Q: The target is a bacterial CofH/MqnC-like C-terminal domain-containing protein.

Target sequence: MHGGGAEVFSDRIHKLLLPGKAKADRWLEIHRIAHGMGIKSNCTILYGHVETFRERIDHLILLRELQDETDGFLALIPLEYQVGYTKLRPRHTPPMDDLKMISASRLILDNVLAIKAYWVMLGEATAGMGLNFGANDLDGTIGKERIAHAALADSPAGIARRNMVASIKDAGRIPVERDALYNEITVYN

Starting minibinder: EKRKRRERRRRKNDPNFYAKEPIPSPEEFLNIIRGLLKDEDDGDELEKYLERFVEKRKKKKRRR

Co-folded model of the target and the binder:
Amino acid sequence: MHGGGAEVFSDRIHKLLLPGKAKADRWLEIHRIAHGMGIKSNCTILYGHVETFRERIDHLILLRELQDETDGFLALIPLEYQVGYTKLRPRHTPPMDDLKMISASRLILDNVLAIKAYWVMLGEATAGMGLNFGANDLDGTIGKERIAHAALADSPAGIARRNMVASIKDAGRIPVERDALYNEITVYN
Amino acid sequence: EKRKRRERRRRKNDPNFYAKEPIPSPEEFLNIIRGLLKDEDDGDELEKYLERFVEKRKKKKRRR
């Protein structure tokens, strides 16, 4: 089940930015029902706009409480707000704030299997460092230039695989190729 | 940059990965965010609440 649409659960933010979107209690109830039916889902938080750090924490606590109840979330995906996409005009999120968001997520959501460092939004360096700040999933391809010579005629998937393995090993962790449900396919020691 | 972001978001054939093995301790995660908590009006109360996650894990930590 798609985990988007939550943004930030705060009533203040909902009134300010999300007048046409489901409120927190409705969003959580939809996921609770889906989990009760055996449907797994992801959860998200959109951060780095006009929300406060307290509002980020409150959002994570609400997700934690549902996860304690249903165990239906597979992953949290922190989504960095992209400057220029809205009339909010928030400040750019410093890379250290992205890493602190990841750490807060892992602290509060230790009962969620995956915390994603979404490199498309964070950039390669910050996403890679996220593996040491509590993330365990980079979501897609990272570090294509890390393997300067693809002279072995690897397929695009083979190049992506080698880049991911290298990035995770550089963080001192064990790479595991997995399916969408987090079943392990291959462990790369 | 914008084109690279779109391209990288939607590569359907890219393999999915996660990282195993120990991550920083709950104490380290709390320390990392402590400065941000100090900037909040109720940051001391929030910090005390979050310390309960650290203490809970110390008392109930289990190895699989």
């Amino acid at each position: 089940m798609h985990g988007g649409g939550a943004e930030v659960f705060s009533d203040r933010i909902h009134k300010l930015l999300l007048p046409g979107k489901a409120k927190a209690d409705r969003w959580l109830e939809i996921h609770r029902i889906a989990h009760g039916m055996g449907i797994k889902s992801n959860c998200t938080i959109l951060y780095g706009h006009v929300e406060t750090f307290r509002e980020r924490i409150d959002h994570l606590i609400l997700l934690r409480e549902l996860q304690d109840e249903t165990d239906g979330f597979l992953a949290l995906i922190p989504l960095e707000y992209q400057v220029g996409y809205t009339k909010l005009r928030p400040r750019h999120t410093p890379p250290m704030d992205d890493l602190k968001m990841i750490s807060a997520s892992r602290l509060i959501l230790d009962n969620v299997l995956a915390i994603k460092a979404y490199w498309v939004m964070l950039g390669e360096a910050t996403a890679g460092m996220g593996l040491n700040f509590g993330a365990n999933d980079l979501d897609g391809t990272i570090g294509k230039e890390r393997i300067a010579h693809a002279a072995l005629a690897d397929s695009p998937a083979g190049i992506a695989r080698r880049n991911m393995v290298a990035s995770i090993k550089d963080a001192g962790r064990i790479p595991v190729e997995r399916d969408a449900l987090y079943n392990e396919i291959t462990v790369y020691n | 940059e914008k084109r690279k972001r779109r391209e990288r978001r939607r590569r359907k054939n890219d393999p999915n990965f996660y990282a195993k093995e120990p991550i920083p301790s709950p104490e380290e995660f709390l320390n990392i965010i402590r400065g941000l908590l100090k900037d909040e009006d109720d940051g001391d109360e929030l910090e005390k609440y979050l310390e309960r996650f650290v203490e809970k894990r110390k008392k109930k930590k289990r190895r699989r």

A: Every structure and binding outcome here is computed, and none is measured in an experiment.

Q: What does F29N+E40L do? Binder Phe29 packs against target Ser103, Arg106, Phe133 and Gly134, while binder Glu40 only grazes target Phe53 and Arg54.

A: The variant ranks higher and becomes the running best. Asn29 hydrogen-bonds to target Ser103, and Leu40 rests against target Arg54. Either the polar bond or the added packing could be responsible.

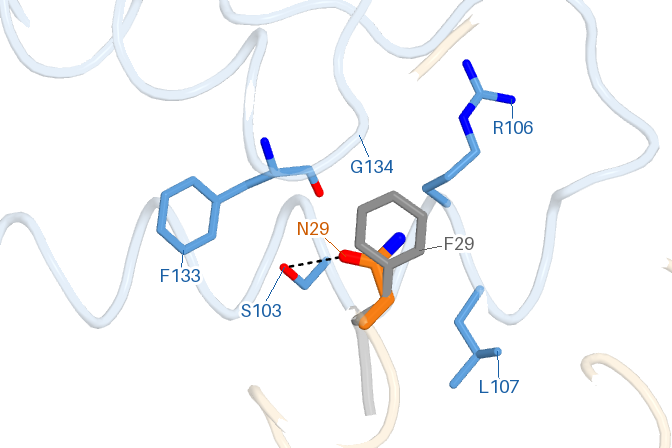
F29N beside target Ser103, Arg106 and Phe133, with the old side chain gray, the new one orange and target residues blue. Dashes in these pictures mark polar contacts in a single prediction; the discussion ignores those that don't recur across predictions.

Q: And P15Y+N29D? Pro15, in the binder's strand, touches target Ala160, Arg161 and Glu177; Asn29 bonds to target Ser103.

A: The modelled interface deteriorates sharply. Tyr15 loses target Ala160, and Asp29 touches Ser103 without the hydrogen bond. Partly burying a charge near target Leu107 may be costly, though either mutation could contribute.

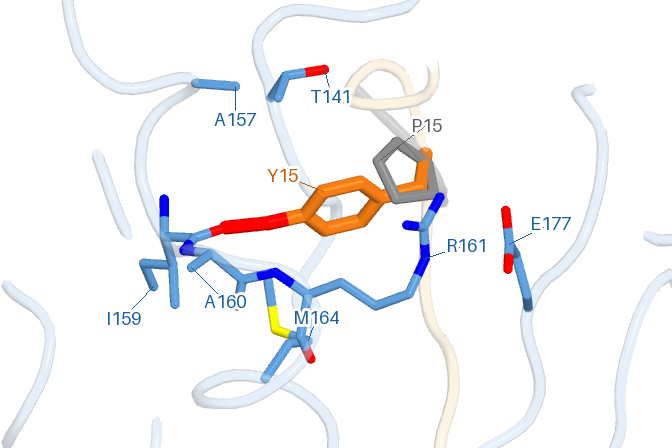
P15Y near target Ala160, Arg161 and Glu177.

Q: What about L36N+Y49V? Leu36 lies against target Phe53 and Lys100, and Tyr49 against target Ile61.

A: It ranks far lower, and no reliable binding arrangement emerges. New contacts cannot be read, but both binder helices plausibly lose useful hydrophobic surface.

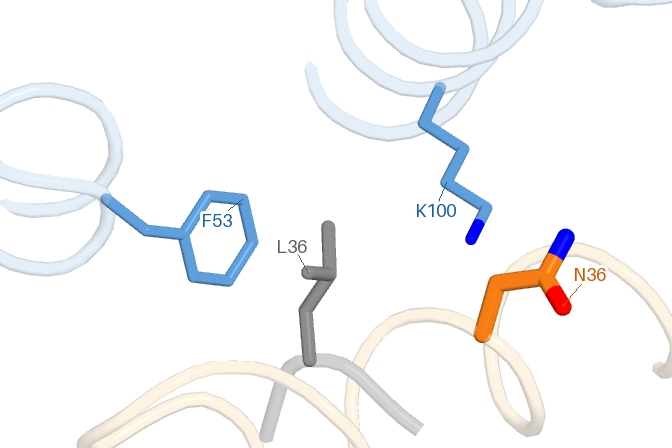
L36N laid onto the earlier design's pose, beside target Phe53 and Lys100.

Q: How does P15Y+N16G+E21G fare? Pro15 sits by target Ala160, Arg161 and Glu177, while the backbones of Asn16 and Glu21 bond to target Arg178 and Arg173, respectively.

A: The calculation favors it, making it the running best. The binder shifts, and all three new residues barely meet the target, but binder Phe17 gains a backbone bond with target Leu138. Flexible glycines may let the strand settle differently. Tyr15 is evidently tolerable in this setting.

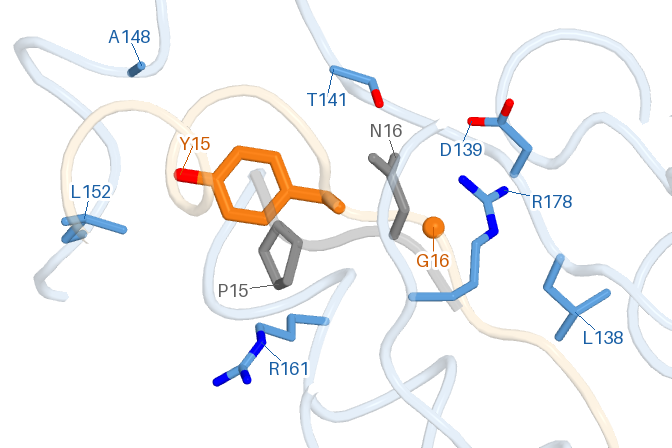
P15Y+N16G near target Leu138, Ala148 and Arg178.

Q: What happens with A19N+L50F? Ala19 pairs with target Asn136 through its backbone and touches Ile168 and Arg173; Leu50 contacts target Leu107 and Ile108.

A: The variant is predicted to bind more weakly. Asn19 adds a hydrogen bond but loses target Ile168. Phe50 reaches target Ile57, while binder Ile33 and Leu37 leave target Phe53, so the larger ring may disturb the helices.

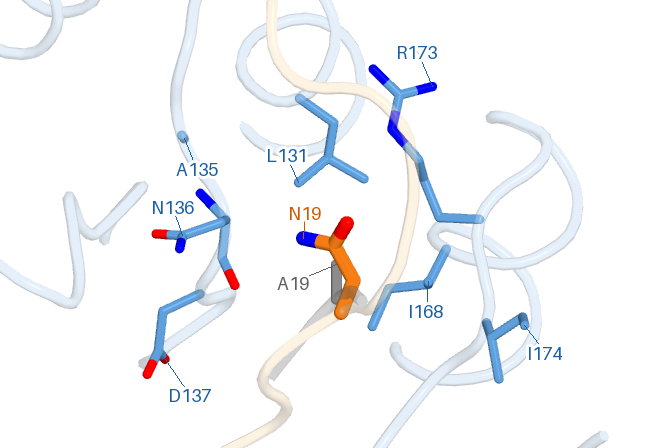
A19N among target Asn136, Ile168 and Arg173.

Q: And D14I+I33L+K61Q? Asp14 forms a salt bridge with target Arg178, Ile33 contacts target Phe53, Lys100 and Ala104, and Lys61 has no lasting partner.

A: The modelled interaction gets stronger, and this becomes the running best. Ile14 packs against target Glu177 and Ile185, Leu33 against Ser103 and Ala104, and Gln61 brushes Arg64. Binder Tyr15 gains a backbone bond with target Arg178. Better anchoring of the strand may help, though no mutation is isolated.

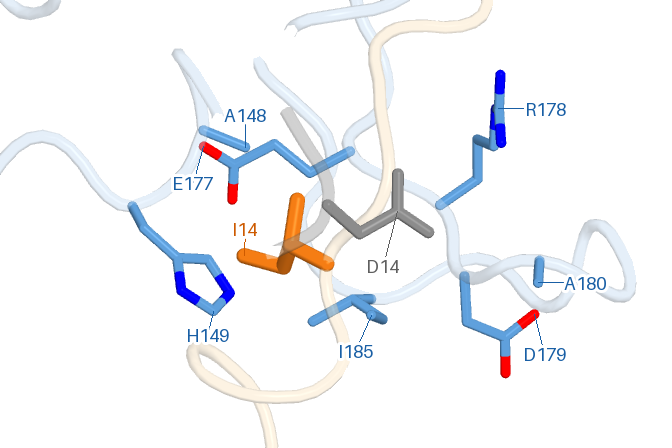
D14I near target Glu177, Arg178 and Ile185.

Q: What does N29D+F53I+R57L do? Asn29 touches target Arg106 and Leu107. Binder Phe53 covers target Ile61, Arg64 and Ile108. Arg57, though near target Arg64's like charge, bonds to Leu107's backbone and forms a salt bridge with Asp110.

A: It is strongly disfavored. Asp29 bonds to target Ser103, but Ile53 hardly reaches the target and Leu57 merely touches Asp110. The binder's last helix probably loses much of its grip.

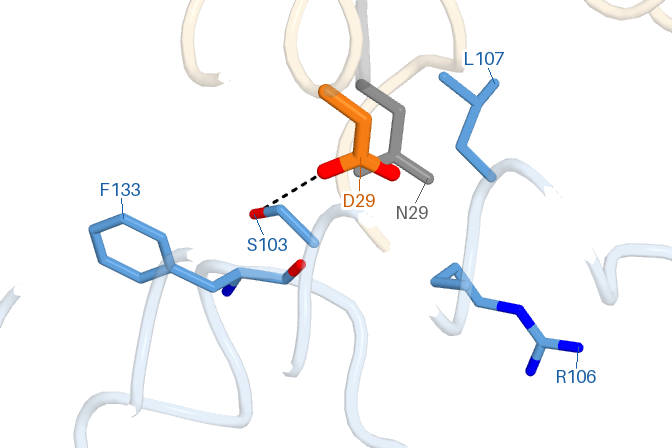
N29D beside target Ser103, Arg106 and Leu107.

Q: How about Y18R+I23M+R57L? Tyr18 contacts target Asn136 and Tyr182 and pairs with Val176's backbone. Ile23 touches target Arg106, and Arg57 holds target Leu107 and Asp110.

A: Predicted binding is much weaker. Arg18 gains a salt bridge with target Glu184 but leaves Asn136 and Tyr182, and Met23 extends to target Gly134 and Arg173. The gains apparently cannot offset losing the ring and Arg57's polar bonds.

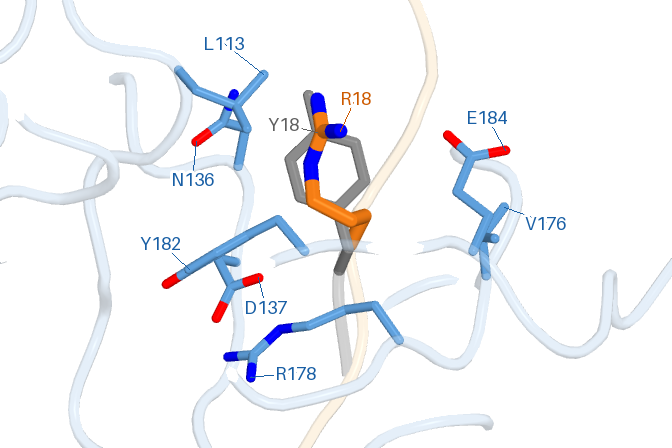
Y18R near target Tyr182 and Glu184.

Q: And Y18R+F53I? These binder rings lie against target Asn136 and Tyr182, and against Ile61, Arg64 and Ile108, respectively.

A: This ranks far lower. Arg18 again reaches target Glu184, while Ile53 keeps only Arg64. A salt bridge seems a poor exchange for two aromatic contacts.

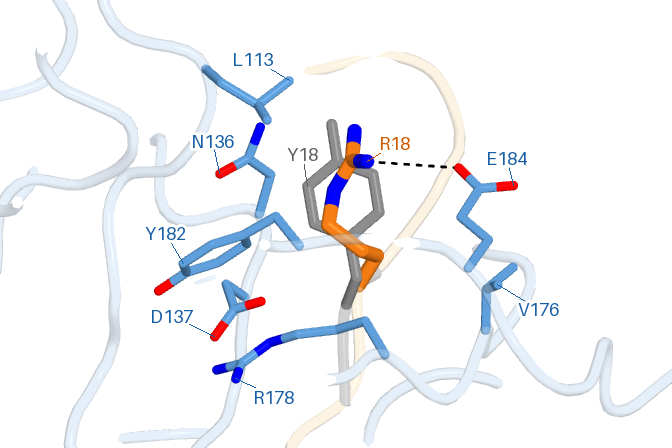
Y18R with target Arg178, Tyr182 and Glu184.

Q: What of Y18R+I23M+F53I, which also replaces Ile23, the loop residue on target Arg106?

A: The calculation again disfavors it heavily. Met23 adds target Asn136, and Arg18 now touches Tyr182 and bonds to Asn136's backbone, without the salt bridge. Ile53 still misses target Ile61 and Ile108, a likely shared weakness.

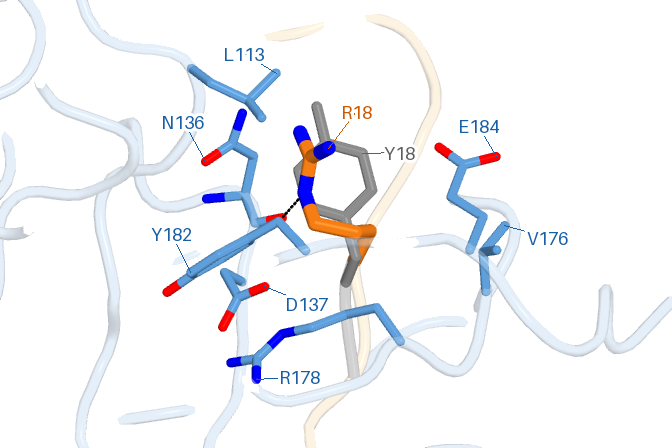
Y18R beside target Asn136, Asp137 and Tyr182.

Q: How does K12E+R57L do? Lys12 has no steady partner, while Arg57 bonds to target Leu107 and Asp110.

A: The modelled interaction gets weaker. Glu12 also makes no lasting contact, and Leu57 only skims the target. Losing arginine's polar bonds is the likelier cause, although reversing a charge could matter without contact.

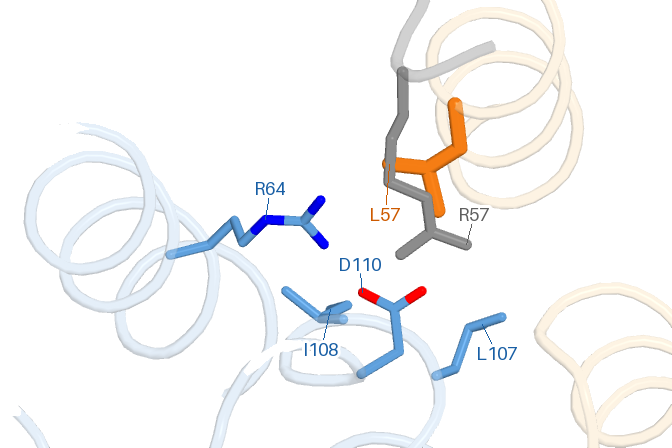
R57L near target Arg64, Leu107 and Asp110.

Q: And R10M+L40I+F53L? Arg10 grazes target Ile185, Leu40 touches target Phe53, and the binder's own Phe53 spans target Ile61, Arg64 and Ile108.

A: The modelled interface deteriorates markedly. Met10 makes no steady contact, Ile40 keeps its partner, and Leu53 retains only target Ile108. Like isoleucine, leucine seems unable to cover the ring's patch.

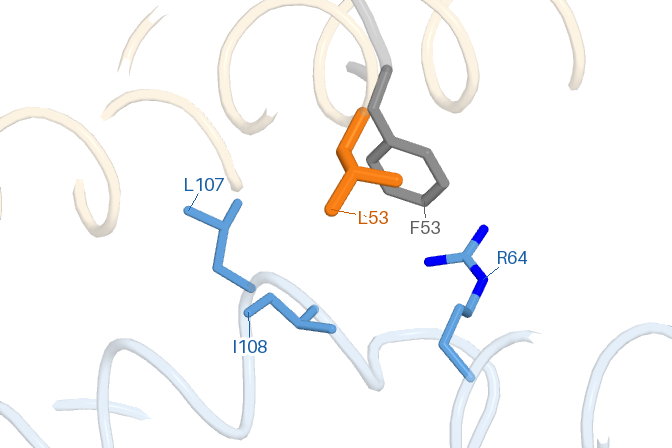
F53L near target Arg64, Leu107 and Ile108, with the old binder laid onto the new pose.

Q: What happens with F17H+G21S+I32Q? Phe17 nestles among target Arg161, Met164, Val165, Ile168, Glu177 and Tyr188. Gly21 brushes target Arg173, and Ile32 touches target Phe133.

A: Its rank falls steeply. His17 bonds to target Glu177 but loses Val165, Ile168 and Tyr188. Ser21 changes little, and Gln32 adds bonds to target Ser103 and Asn132. These probably cannot compensate for an underfilled hydrophobic pocket.

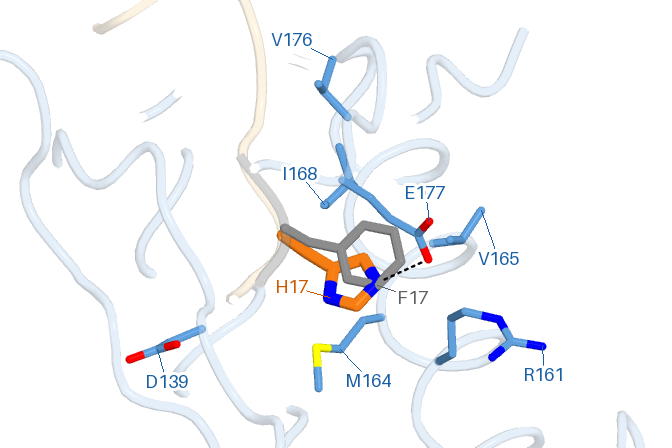
F17H among target Met164, Val165, Ile168 and Glu177.

Q: What about Y15E+P22E+F53I? Tyr15 pairs with target Arg178 and touches Asp179 and Ala180, Pro22's backbone bonds to target Arg173, and binder Phe53 covers target Ile61, Arg64 and Ile108.

A: It is predicted to bind far more weakly. Glu15 adds a salt bridge with target Arg146, and Glu22 keeps the backbone bond. Ile53 barely reaches the target, again making the missing ring a suspect.

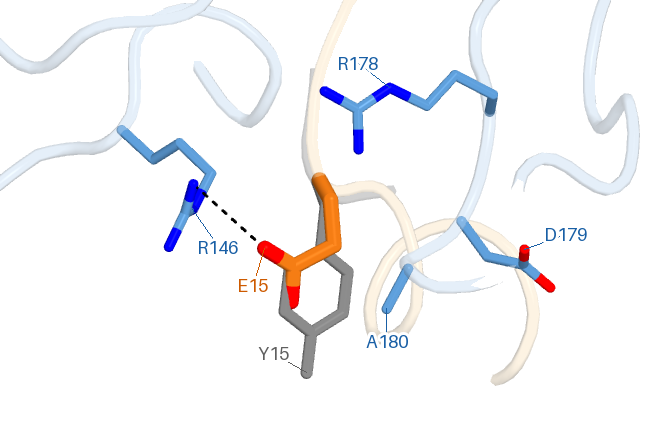
Y15E near target Arg146, Arg178 and Asp179.

Q: And A19M+L40F+F53Y? Ala19 touches target Asn136, Ile168 and Arg173, Leu40 target Phe53, and binder Phe53 target Ile61, Arg64 and Ile108.

A: The variant ranks lower. Met19 adds target Leu131, Asp137 and Leu138, Phe40 adds Lys100, and Tyr53 keeps Ile61 and Ile108 but loses Arg64. Crowding is possible, but the contacts do not clearly explain the decline.

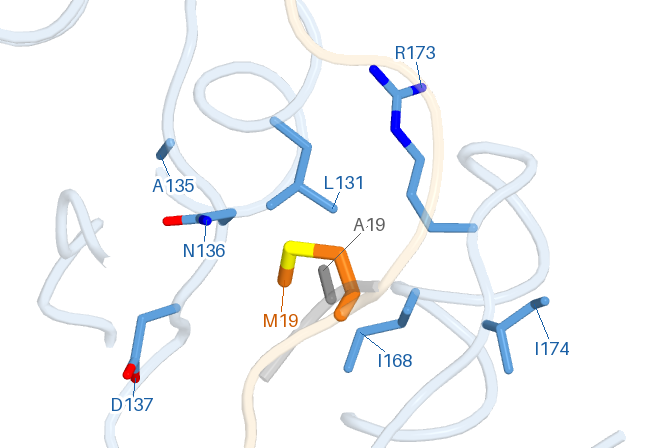
A19M among target Leu131, Asn136 and Ile168.

Q: How does F17N+F53L fare? Phe17 fills the pocket around target Met164 and Ile168, and binder Phe53 spans target Ile61, Arg64 and Ile108.

A: The modelled interaction gets much weaker. Asn17 bonds to target Asp139's backbone but packs only against Met164, and Leu53 only against Ile108. Both sites probably miss their large nonpolar rings.

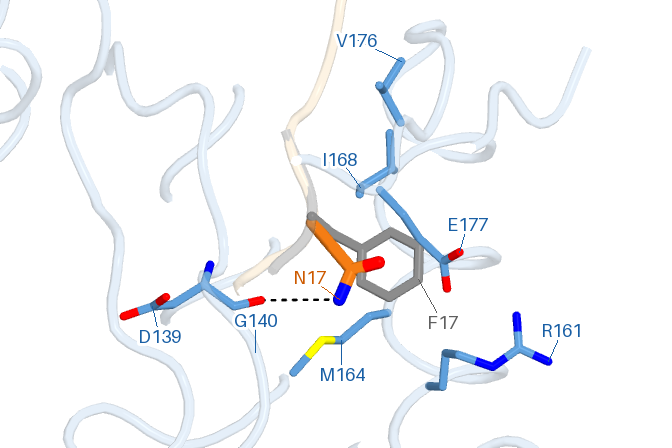
F17N near target Asp139, Met164 and Ile168.

Q: What does N29D+R57L do? Asn29 lies against target Arg106 and Leu107, and Arg57 bonds to target Leu107 and Asp110.

A: The calculation strongly disfavors it. Asp29 touches target Ser103 and Leu107 without forming a salt bridge to Arg106, and Leu57 loses both polar bonds. The drop exceeds that with K12E+R57L, suggesting that Asp29 carries its own cost.

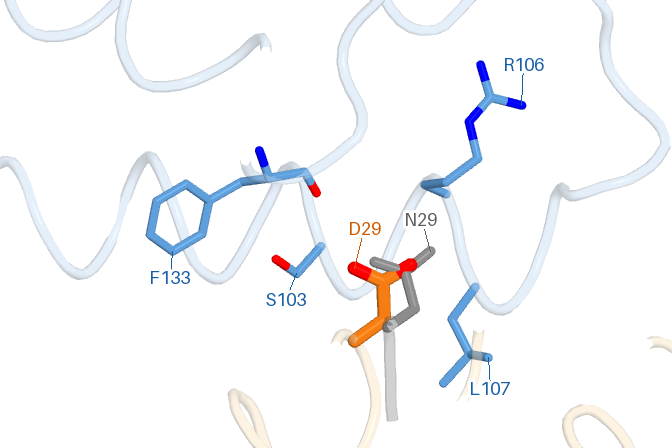
N29D near target Ser103, Arg106 and Leu107.

Q: Which design is best overall?

A: The one carrying D14I+P15Y+N16G+E21G+F29N+I33L+E40L+K61Q. It ranks far higher than the start, with a confidently predicted interface.

Its sequence: EKRKRRERRRRKNIYGFYAKGPIPSPEENLNILRGLLKDLDDGDELEKYLERFVEKRKKKQRRR

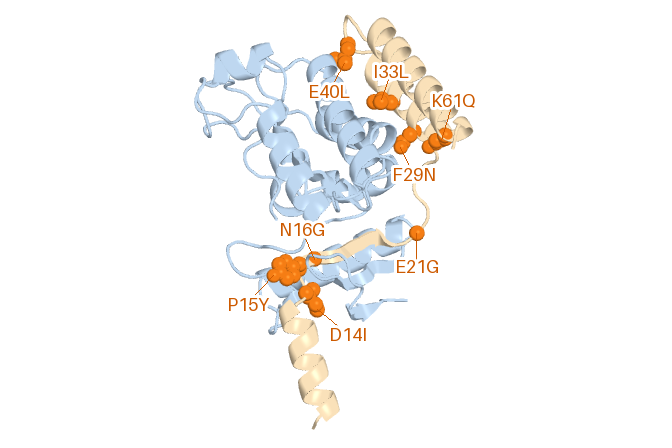
The final complex, with the target pale blue, the binder pale orange and side chains that differ from the start as orange spheres.

Q: What does this target want from a binder?

A: The predictions favor a strand whose backbone pairs with target Asn136, Leu138, Ile174, Val176 and Arg178. Along it, they favor binder Phe17 in the pocket around target Met164, aromatic Tyr18 against target Tyr182, and small Ala19. Nonpolar Ile14 and flexible glycines at 16 and 21 accompany improvements.

On the binder's helices, they favor leucines at 33, 36, 40 and 50, with Tyr49, over the target's hydrophobic face, and neutral Asn29 by target Arg106. Binder Phe53 suits target Ile61 and Ile108, and binder Arg57 suits target Asp110 and Leu107's backbone.

Because mutations come in groups, individual effects remain inferences. The calculation disfavors variants with polar residues at binder position 17, arginine at 18, aspartate at 29, aliphatic residues at 53 or leucine at 57, and extra polar bonds elsewhere do not make up for lost aromatic packing at 17 or 53.